Researcher: The surface this nanobody covers, on a DUF3247 family protein, combines one face of a helix near the N-terminus with a neighbouring patch of charged residues.

The target sequence is: MPKYAPHVYTEQAQIATLEHWVKLLDGQERVRIELDDGSMIAGTVAVRPTIQTYRDEQEREGSNGQLRIDHLDASQEPQWIWMDRIVAVHPMPLGAPQVMP

The starting nanobody is: EVQLVESGGGVVQPGRSLRLSCAASGFALYNYIMHWVRQAPGKGLEWIGNIFADGYTAYNPSLKSLVTISRDDSTNTLYLQMNSLRAEDTAIYYCARLRYRSVRSGPSFDYWGKGTLVTVSS

A model of the two together, with the target as the first chain:
């Protein structure tokens, strides 16, 4: 059974950016992620993401990846995001002070 | 004002190496994703590779063994090292600054250099 994604990418520069997010997320315990809707997600990366082959709704093959973020507040549900939405990844070293508004 | 100026092009023999430079002004290279792109005569643009703000590089797989992108933050200069040049590497070479919002929202190149011509000929 093929895997499906809402969007898939074949351009080398697009795939390079997706792979760069994987690189930045690798080995990071805590991160802050900016998304293309202007929202920010902060949490931990328990499962290293991978860029995989998917099909879109038109059955075109291409690359994308899913990222799971476990919130620092354990009462919140984990979030799954498509990595093509990522604008920026900010590592947050363990023990760093939180900056609150 | 933002400027990108490529240099180092010229006529080279097949099999030789060449290093191109892209001098940036009006912004710091380490705050942006910088790309090298080329256009051979009568052809479309071909992506060579990029360097991310953190220094990580990625390359067109067909060129990966032949090219290296680097950056000198102290001189605000981007470099493209090309080895084992072939006749098909004849092209105008551009550096470009990318302003991505996300892969989904698409790339937005906001500044390009004027290019430097490389001719590989015996």

How do they meet?

Modeller: The binder's framework and CDR2 lie along the target helix from Gln12 to Lys23, while CDR3 reaches both that helix and target Asp36, Asp84 and Arg85. All structures and outcomes here are computed, not measured.

Researcher: The first mutant is Y100L, in CDR3. Binder Tyr100 has no steady target contact. What happens?

Modeller: The modelled interaction gets weaker, so the parent sequence, meaning the best design so far, stays. The mutant cannot be placed reliably on the target, and the contacts don't explain why.

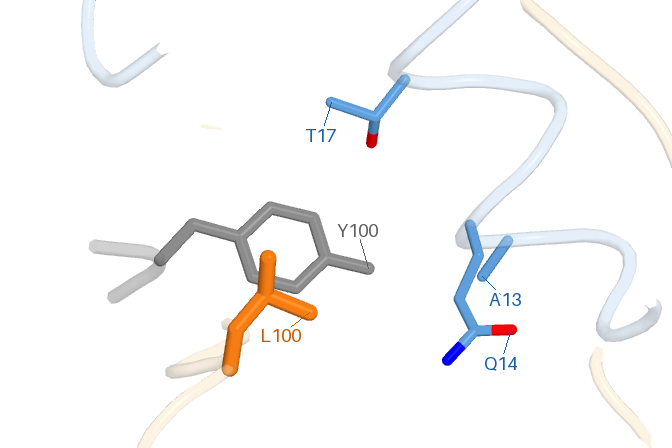
Y100L is overlaid on the earlier pose near target Ala13, Gln14 and Thr17, with the old side chain gray, the new one orange and target residues blue. Here and below, any dashes link polar atoms that lie close in one sampled model; the discussion ignores those that don't recur across predictions.

Researcher: What about G106Y, at another CDR3 position without a lasting contact?

Modeller: It is predicted to boost binding and is carried forward. Tyr106 finds no steady partner, and binder Pro61 loses its packing against target Gln12. Replacing a flexible glycine might restrain the loop, though the contacts offer no explanation.

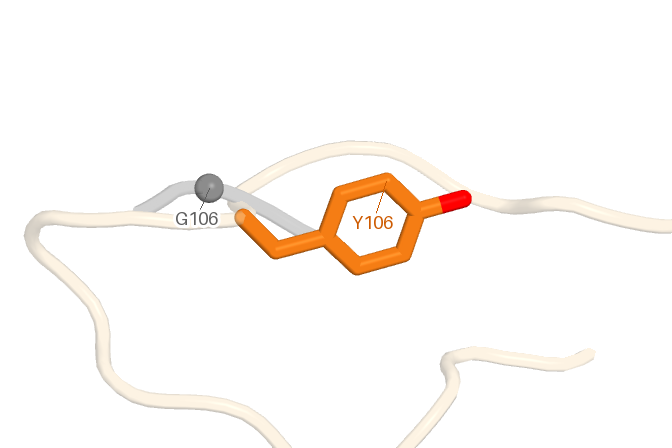
G106Y is shown with no target residue near enough to draw.

Researcher: Next come N50I and S102Y. Asn50 in CDR2 grazes target Ala16. Ser102 in CDR3 rests against target Asp36 and Arg85, hydrogen-bonding to Asp36 and the Asp84 backbone.

Modeller: This mutant is inferior by the score and is dropped. Ile50 brushes target Ala16 and Thr17, while Tyr102 holds no steady contact. Binder Arg104 gains a salt bridge to target Asp36, but binder Val103 loses its backbone bond to target Asp84. Tyrosine may be too bulky for the serine's place, although either edit could contribute.

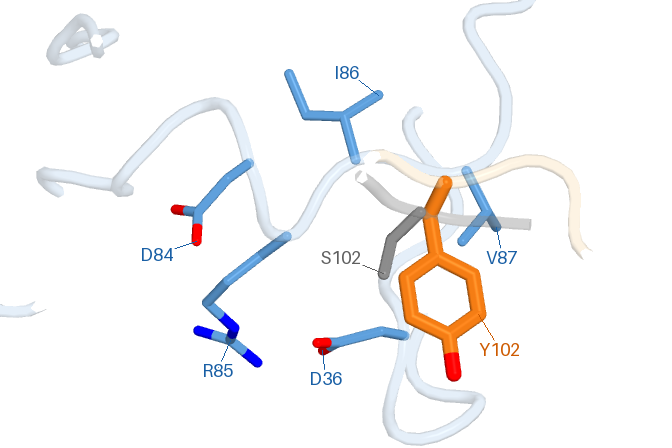
S102Y is shown with target Asp36, Asp84, Arg85, Ile86 and Val87.

Researcher: In CDR2, Asp54 hydrogen-bonds to target His20, and Ala58 just reaches target Ala16. How do D54S and A58I fare?

Modeller: They are predicted to diminish binding sharply, so neither stays. No dependable pose emerges. Serine may be too short for the histidine bond, or isoleucine may crowd the helix.

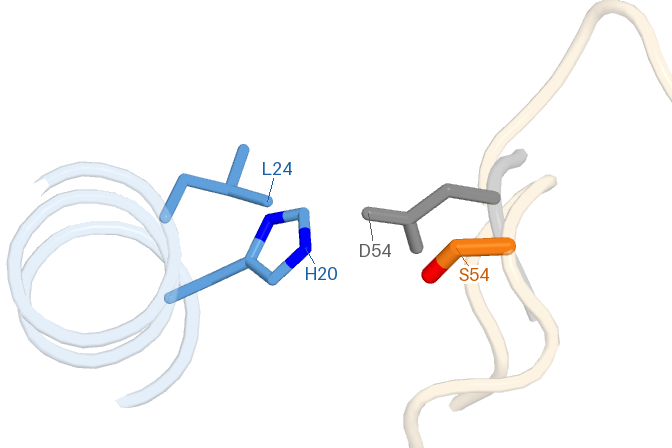
D54S is overlaid on the earlier pose beside target His20 and Leu24.

Researcher: And F52T alone? This CDR2 phenylalanine lies against target Ala16, Thr17 and His20.

Modeller: By the model, the mutant is far less likely to bind, and Phe52 stays. The binder's placement becomes uncertain. A small, polar threonine probably cannot replace the broad surface that the ring lays against the helix.

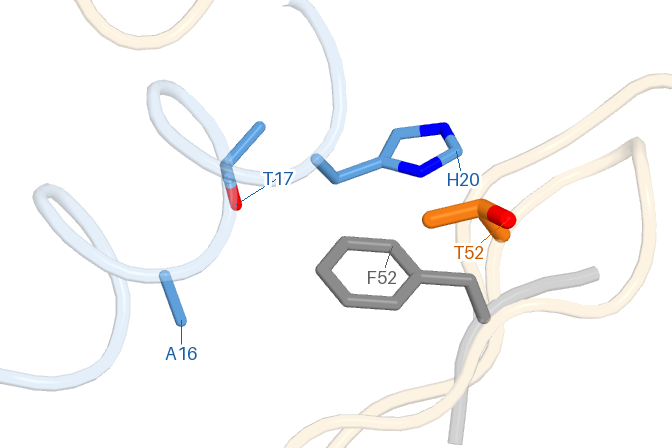
F52T is shown with target Ala16, Thr17 and His20.

Researcher: Now Y30S with S105Q. Tyr30 in CDR1 has no stable contact, and Ser105 in CDR3 only skims target Asp36.

Modeller: The modelled interaction gets stronger, and both edits enter the parent sequence. Gln105 packs against target Asp36, while Ser30 stays unengaged. Glutamine's longer reach plausibly helps, but its effect isn't isolated.

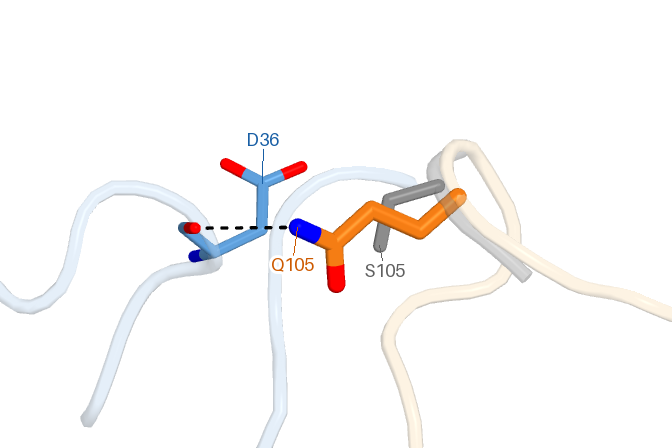
S105Q is shown beside target Asp36.

Researcher: What of D54K and V103I? Binder Asp54 bonds to target His20. Val103 in CDR3 nestles among target Tyr9, Gln14, Thr17, Leu18 and Asp84, sharing a backbone hydrogen bond with Asp84.

Modeller: The pair is far inferior by the score and is discarded. With no trustworthy pose, I can only infer that isoleucine overfills a snug pocket, or that lysine, unable to accept a hydrogen bond, suits the histidine poorly.

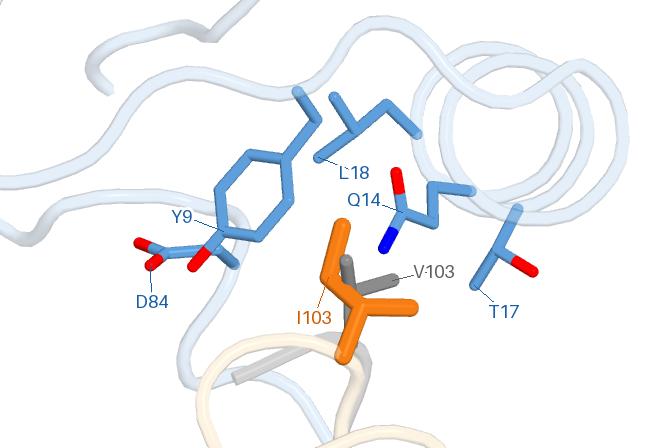
V103I is shown among target Tyr9, Gln14, Thr17, Leu18 and Asp84.

Researcher: Take A58Y with R104E. Binder Ala58 grazes target Ala16. Arg104 in CDR3 lies against target His7, Asp84 and Arg85, with a salt bridge and a backbone bond to Asp84.

Modeller: Predicted binding diminishes greatly, and the parent sequence stands. The mutant has no convincing placement. Glutamate would put a negative charge beside target Asp84, a likely penalty, though the bulky tyrosine may also interfere.

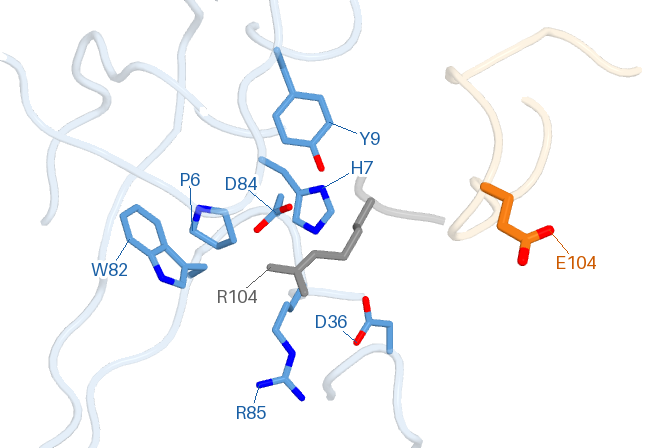
R104E is overlaid on the earlier pose near target His7, Asp36, Asp84 and Arg85.

Researcher: N50D and R101G alter two glancing contacts: binder Asn50 with target Ala16, and CDR3's Arg101 with target Val87.

Modeller: The modelled interaction gets much weaker, so both are dropped. No reliable pose results, and such light contacts don't account for that. Added negative charge or a looser CDR3 might be responsible.

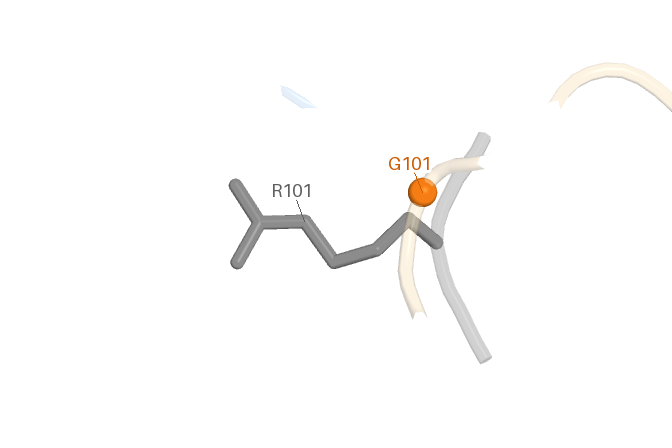
R101G is overlaid on the earlier pose, with no target residue within drawing range.

Researcher: How about D54L and R104Y, replacing the binder's hydrogen-bond partner for target His20 and its salt-bridge partner for target Asp84?

Modeller: Binding is much less likely, by the model, and neither is kept. The pose is unresolved. Leucine's side chain cannot hydrogen-bond and tyrosine lacks a positive charge, so both polar attachments may suffer.

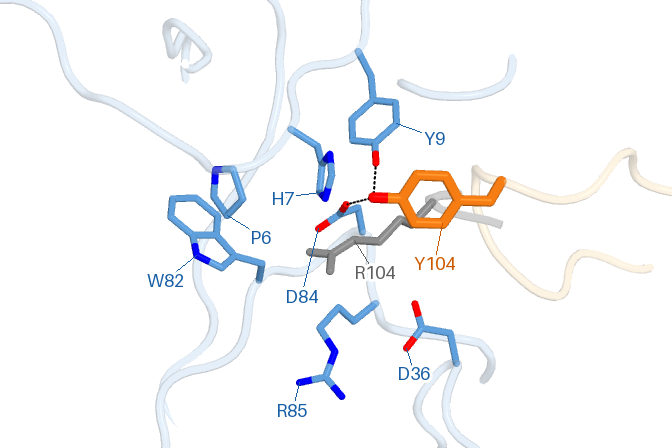
R104Y is shown with target His7, Trp82, Asp84 and Arg85.

Researcher: Then P107G and S108N, in CDR3. Pro107 leans on target Gln14, while Ser108 has no regular partner.

Modeller: This mutant is superior by the score and becomes the parent sequence. Neither new residue touches the target steadily, so direct contacts don't explain the gain. Perhaps the loop settles more comfortably.

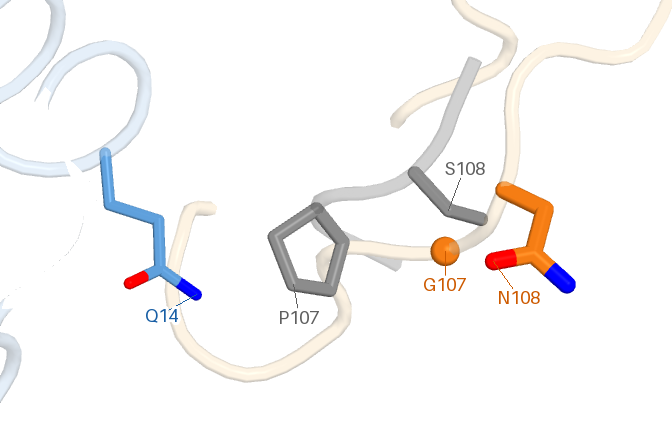
P107G and S108N are shown with target Gln14.

Researcher: Consider Y56D with Y106Q. Tyr56 in CDR2 rests on target His20 and Lys23, and binder Tyr106 by now touches target Gln14.

Modeller: Together they are predicted to boost binding, and both carry forward. Asp56 keeps that packing and adds a hydrogen bond to target His20 and a salt bridge to Lys23. Gln106 has no steady contact, while binder Tyr100 now meets target Val87. Charge pairing is a plausible reason, although the edits aren't separated.

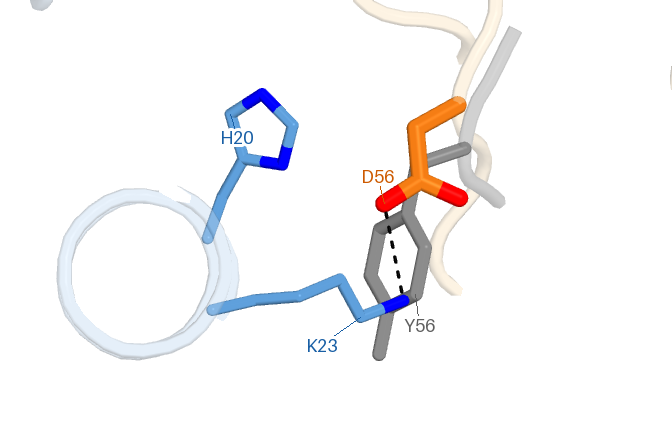
Y56D is shown with target His20 and Lys23.

Researcher: What does R104Q do alone? Binder Arg104 still bridges to target Asp84 and touches His7 and the like-charged Arg85.

Modeller: The modelled interaction gets weaker, so arginine stays. Gln104 keeps the backbone bond, packs against target His7 and Asp84, and hydrogen-bonds to Asp84. The salt bridge and Arg85 contact disappear, as does binder Tyr100's packing on target Val87. A neutral hydrogen bond seems an incomplete substitute for the charge pair.

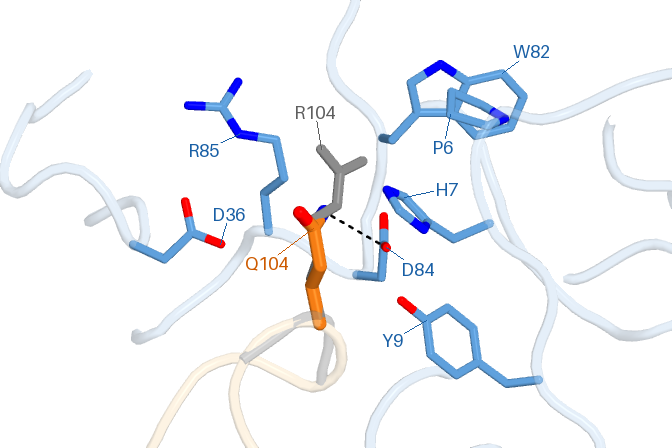
R104Q is shown with target His7, Asp84 and Arg85.

Researcher: And R104L, replacing that same partner of target Asp84?

Modeller: It is far inferior by the score and is set aside. The pose shifts, putting Leu104 among target Tyr9, Gln14, Thr17, Leu18 and Asp84, where the parent's Val103 sits. Binder Ser102 loses target Asp36, although binder Arg101 gains a salt bridge to target Glu34. Leucine may favor the less polar pocket and pull the loop out of register.

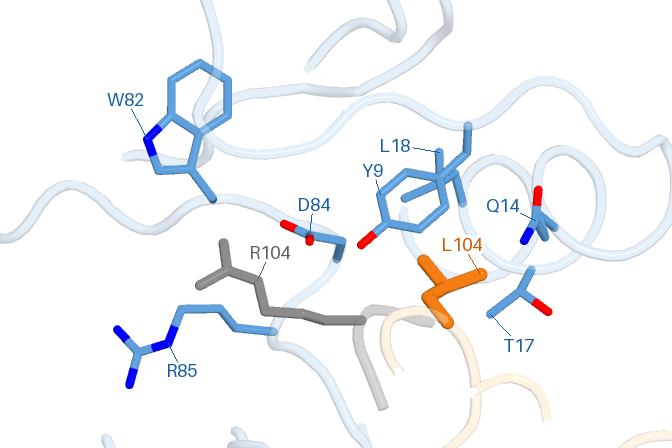
R104L is shown among target Tyr9, Gln14, Thr17, Leu18 and Asp84.

Researcher: Now S102V with R104K. Binder Ser102 hydrogen-bonds to target Asp36 and the backbone of Asp84, the arginine's salt-bridge partner.

Modeller: By the model, this mutant is far less likely to bind, leaving the parent sequence unchanged. Val102 touches target Asp36 and Val87 without hydrogen bonds, and Lys104 bridges to target Asp36 instead. Binder Val103 loses its backbone bond and Gln105 its packing. Positive charge alone may not hold the loop in place, but the missing serine hydroxyl could matter as much.

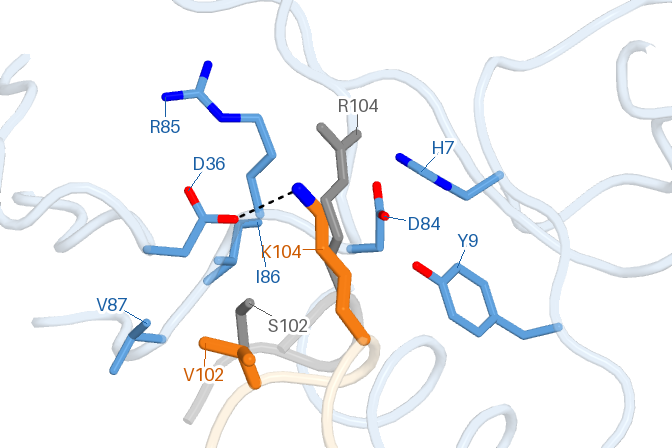
R104K and S102V are shown with target Asp36, Asp84, Arg85 and Val87.

Researcher: What about F52Y and R101Y? Binder Phe52 covers target Thr17 and His20, and binder Arg101 skims target Val87.

Modeller: They are predicted to diminish binding greatly and aren't retained. Tyr52 sits against target Ala16, Glu19 and Lys23, Tyr101 grazes target Thr17 and Trp21, and binder Trp47 loses target Ala16. This suggests displacement along the helix, which either edit could cause.

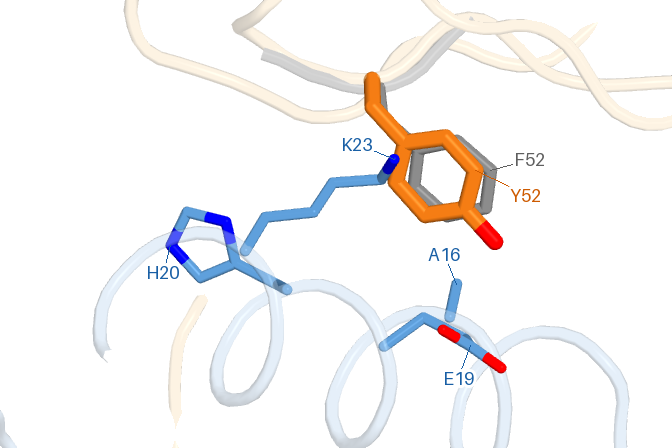
F52Y is shown near target Ala16, Glu19, His20 and Lys23, with the old binder laid onto the new pose.

Researcher: F52I comes with V103D. The binder's ring lies on target Thr17 and His20, and its valine fills the pocket by target Tyr9 and Leu18.

Modeller: The modelled interaction becomes far weaker, so neither survives. No credible pose appears. Burying aspartate in that pocket is probably costly, and isoleucine may cover the helix less well than a flat ring.

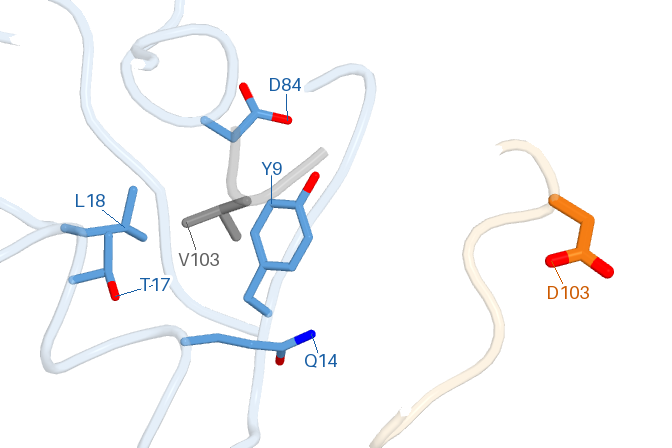
V103D is overlaid on the earlier pose among target Tyr9, Gln14, Thr17, Leu18 and Asp84.

Researcher: And H35P with D56Y? His35 in CDR1 brushes target Ala13, while binder Asp56 bonds to target His20 and Lys23.

Modeller: By the score, this mutant is much inferior and is dropped. Tyr56 keeps the packing but loses the hydrogen bond and salt bridge, and Pro35 has no steady contact. Those lost bonds may matter, and proline could also distort the nanobody's backbone.

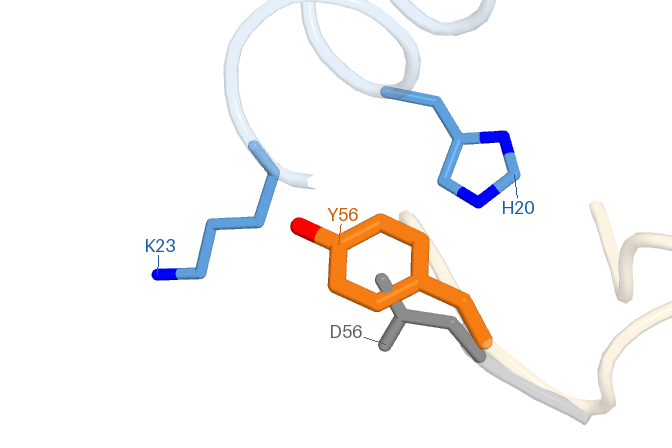
D56Y is shown beside target His20 and Lys23.

Researcher: Which design is best overall?

Modeller: The one carrying Y30S, Y56D, S105Q, G106Q, P107G and S108N. It is far superior to the start by the score, with a confidently predicted interface.

Its sequence is: EVQLVESGGGVVQPGRSLRLSCAASGFALSNYIMHWVRQAPGKGLEWIGNIFADGDTAYNPSLKSLVTISRDDSTNTLYLQMNSLRAEDTAIYYCARLRYRSVRQQGNFDYWGKGTLVTVSS

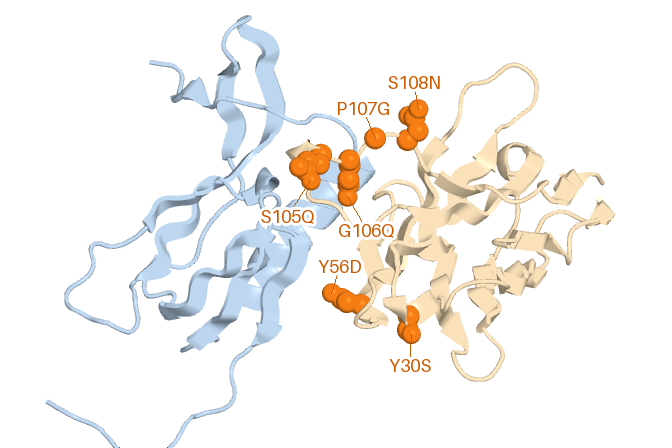
The whole final complex is shown with the target pale blue, the binder pale orange and side chains that differ from the start as orange spheres.

Researcher: So what does this target want from a binder?

Modeller: Along the helix, the predictions favor a nonpolar ring, Phe52, over target Thr17 and His20. Beside it they favor short acidic side chains: Asp54 for target His20, and Asp56 for target His20 and Lys23. Binder framework residues Trp47 and Asn60, never varied, meet the helix around target Gln12.

In CDR3, they favor small, polar Ser102 at target Asp36, compact hydrophobic Val103 in the pocket by target Tyr9 and Leu18, and Arg104 paired with target Asp84. Binder Tyr100 and Gln105 add flanking contacts. Single edits support Phe52, Tyr100 and Arg104, whereas the other preferences rest on paired edits and are less certain.

The predictions argue against removing the ring at binder position 52 or the positive charge at 104. More tentatively, they discourage replacing the acids at 54 and 56, adding bulk at 102, or putting a larger or charged side chain at 103.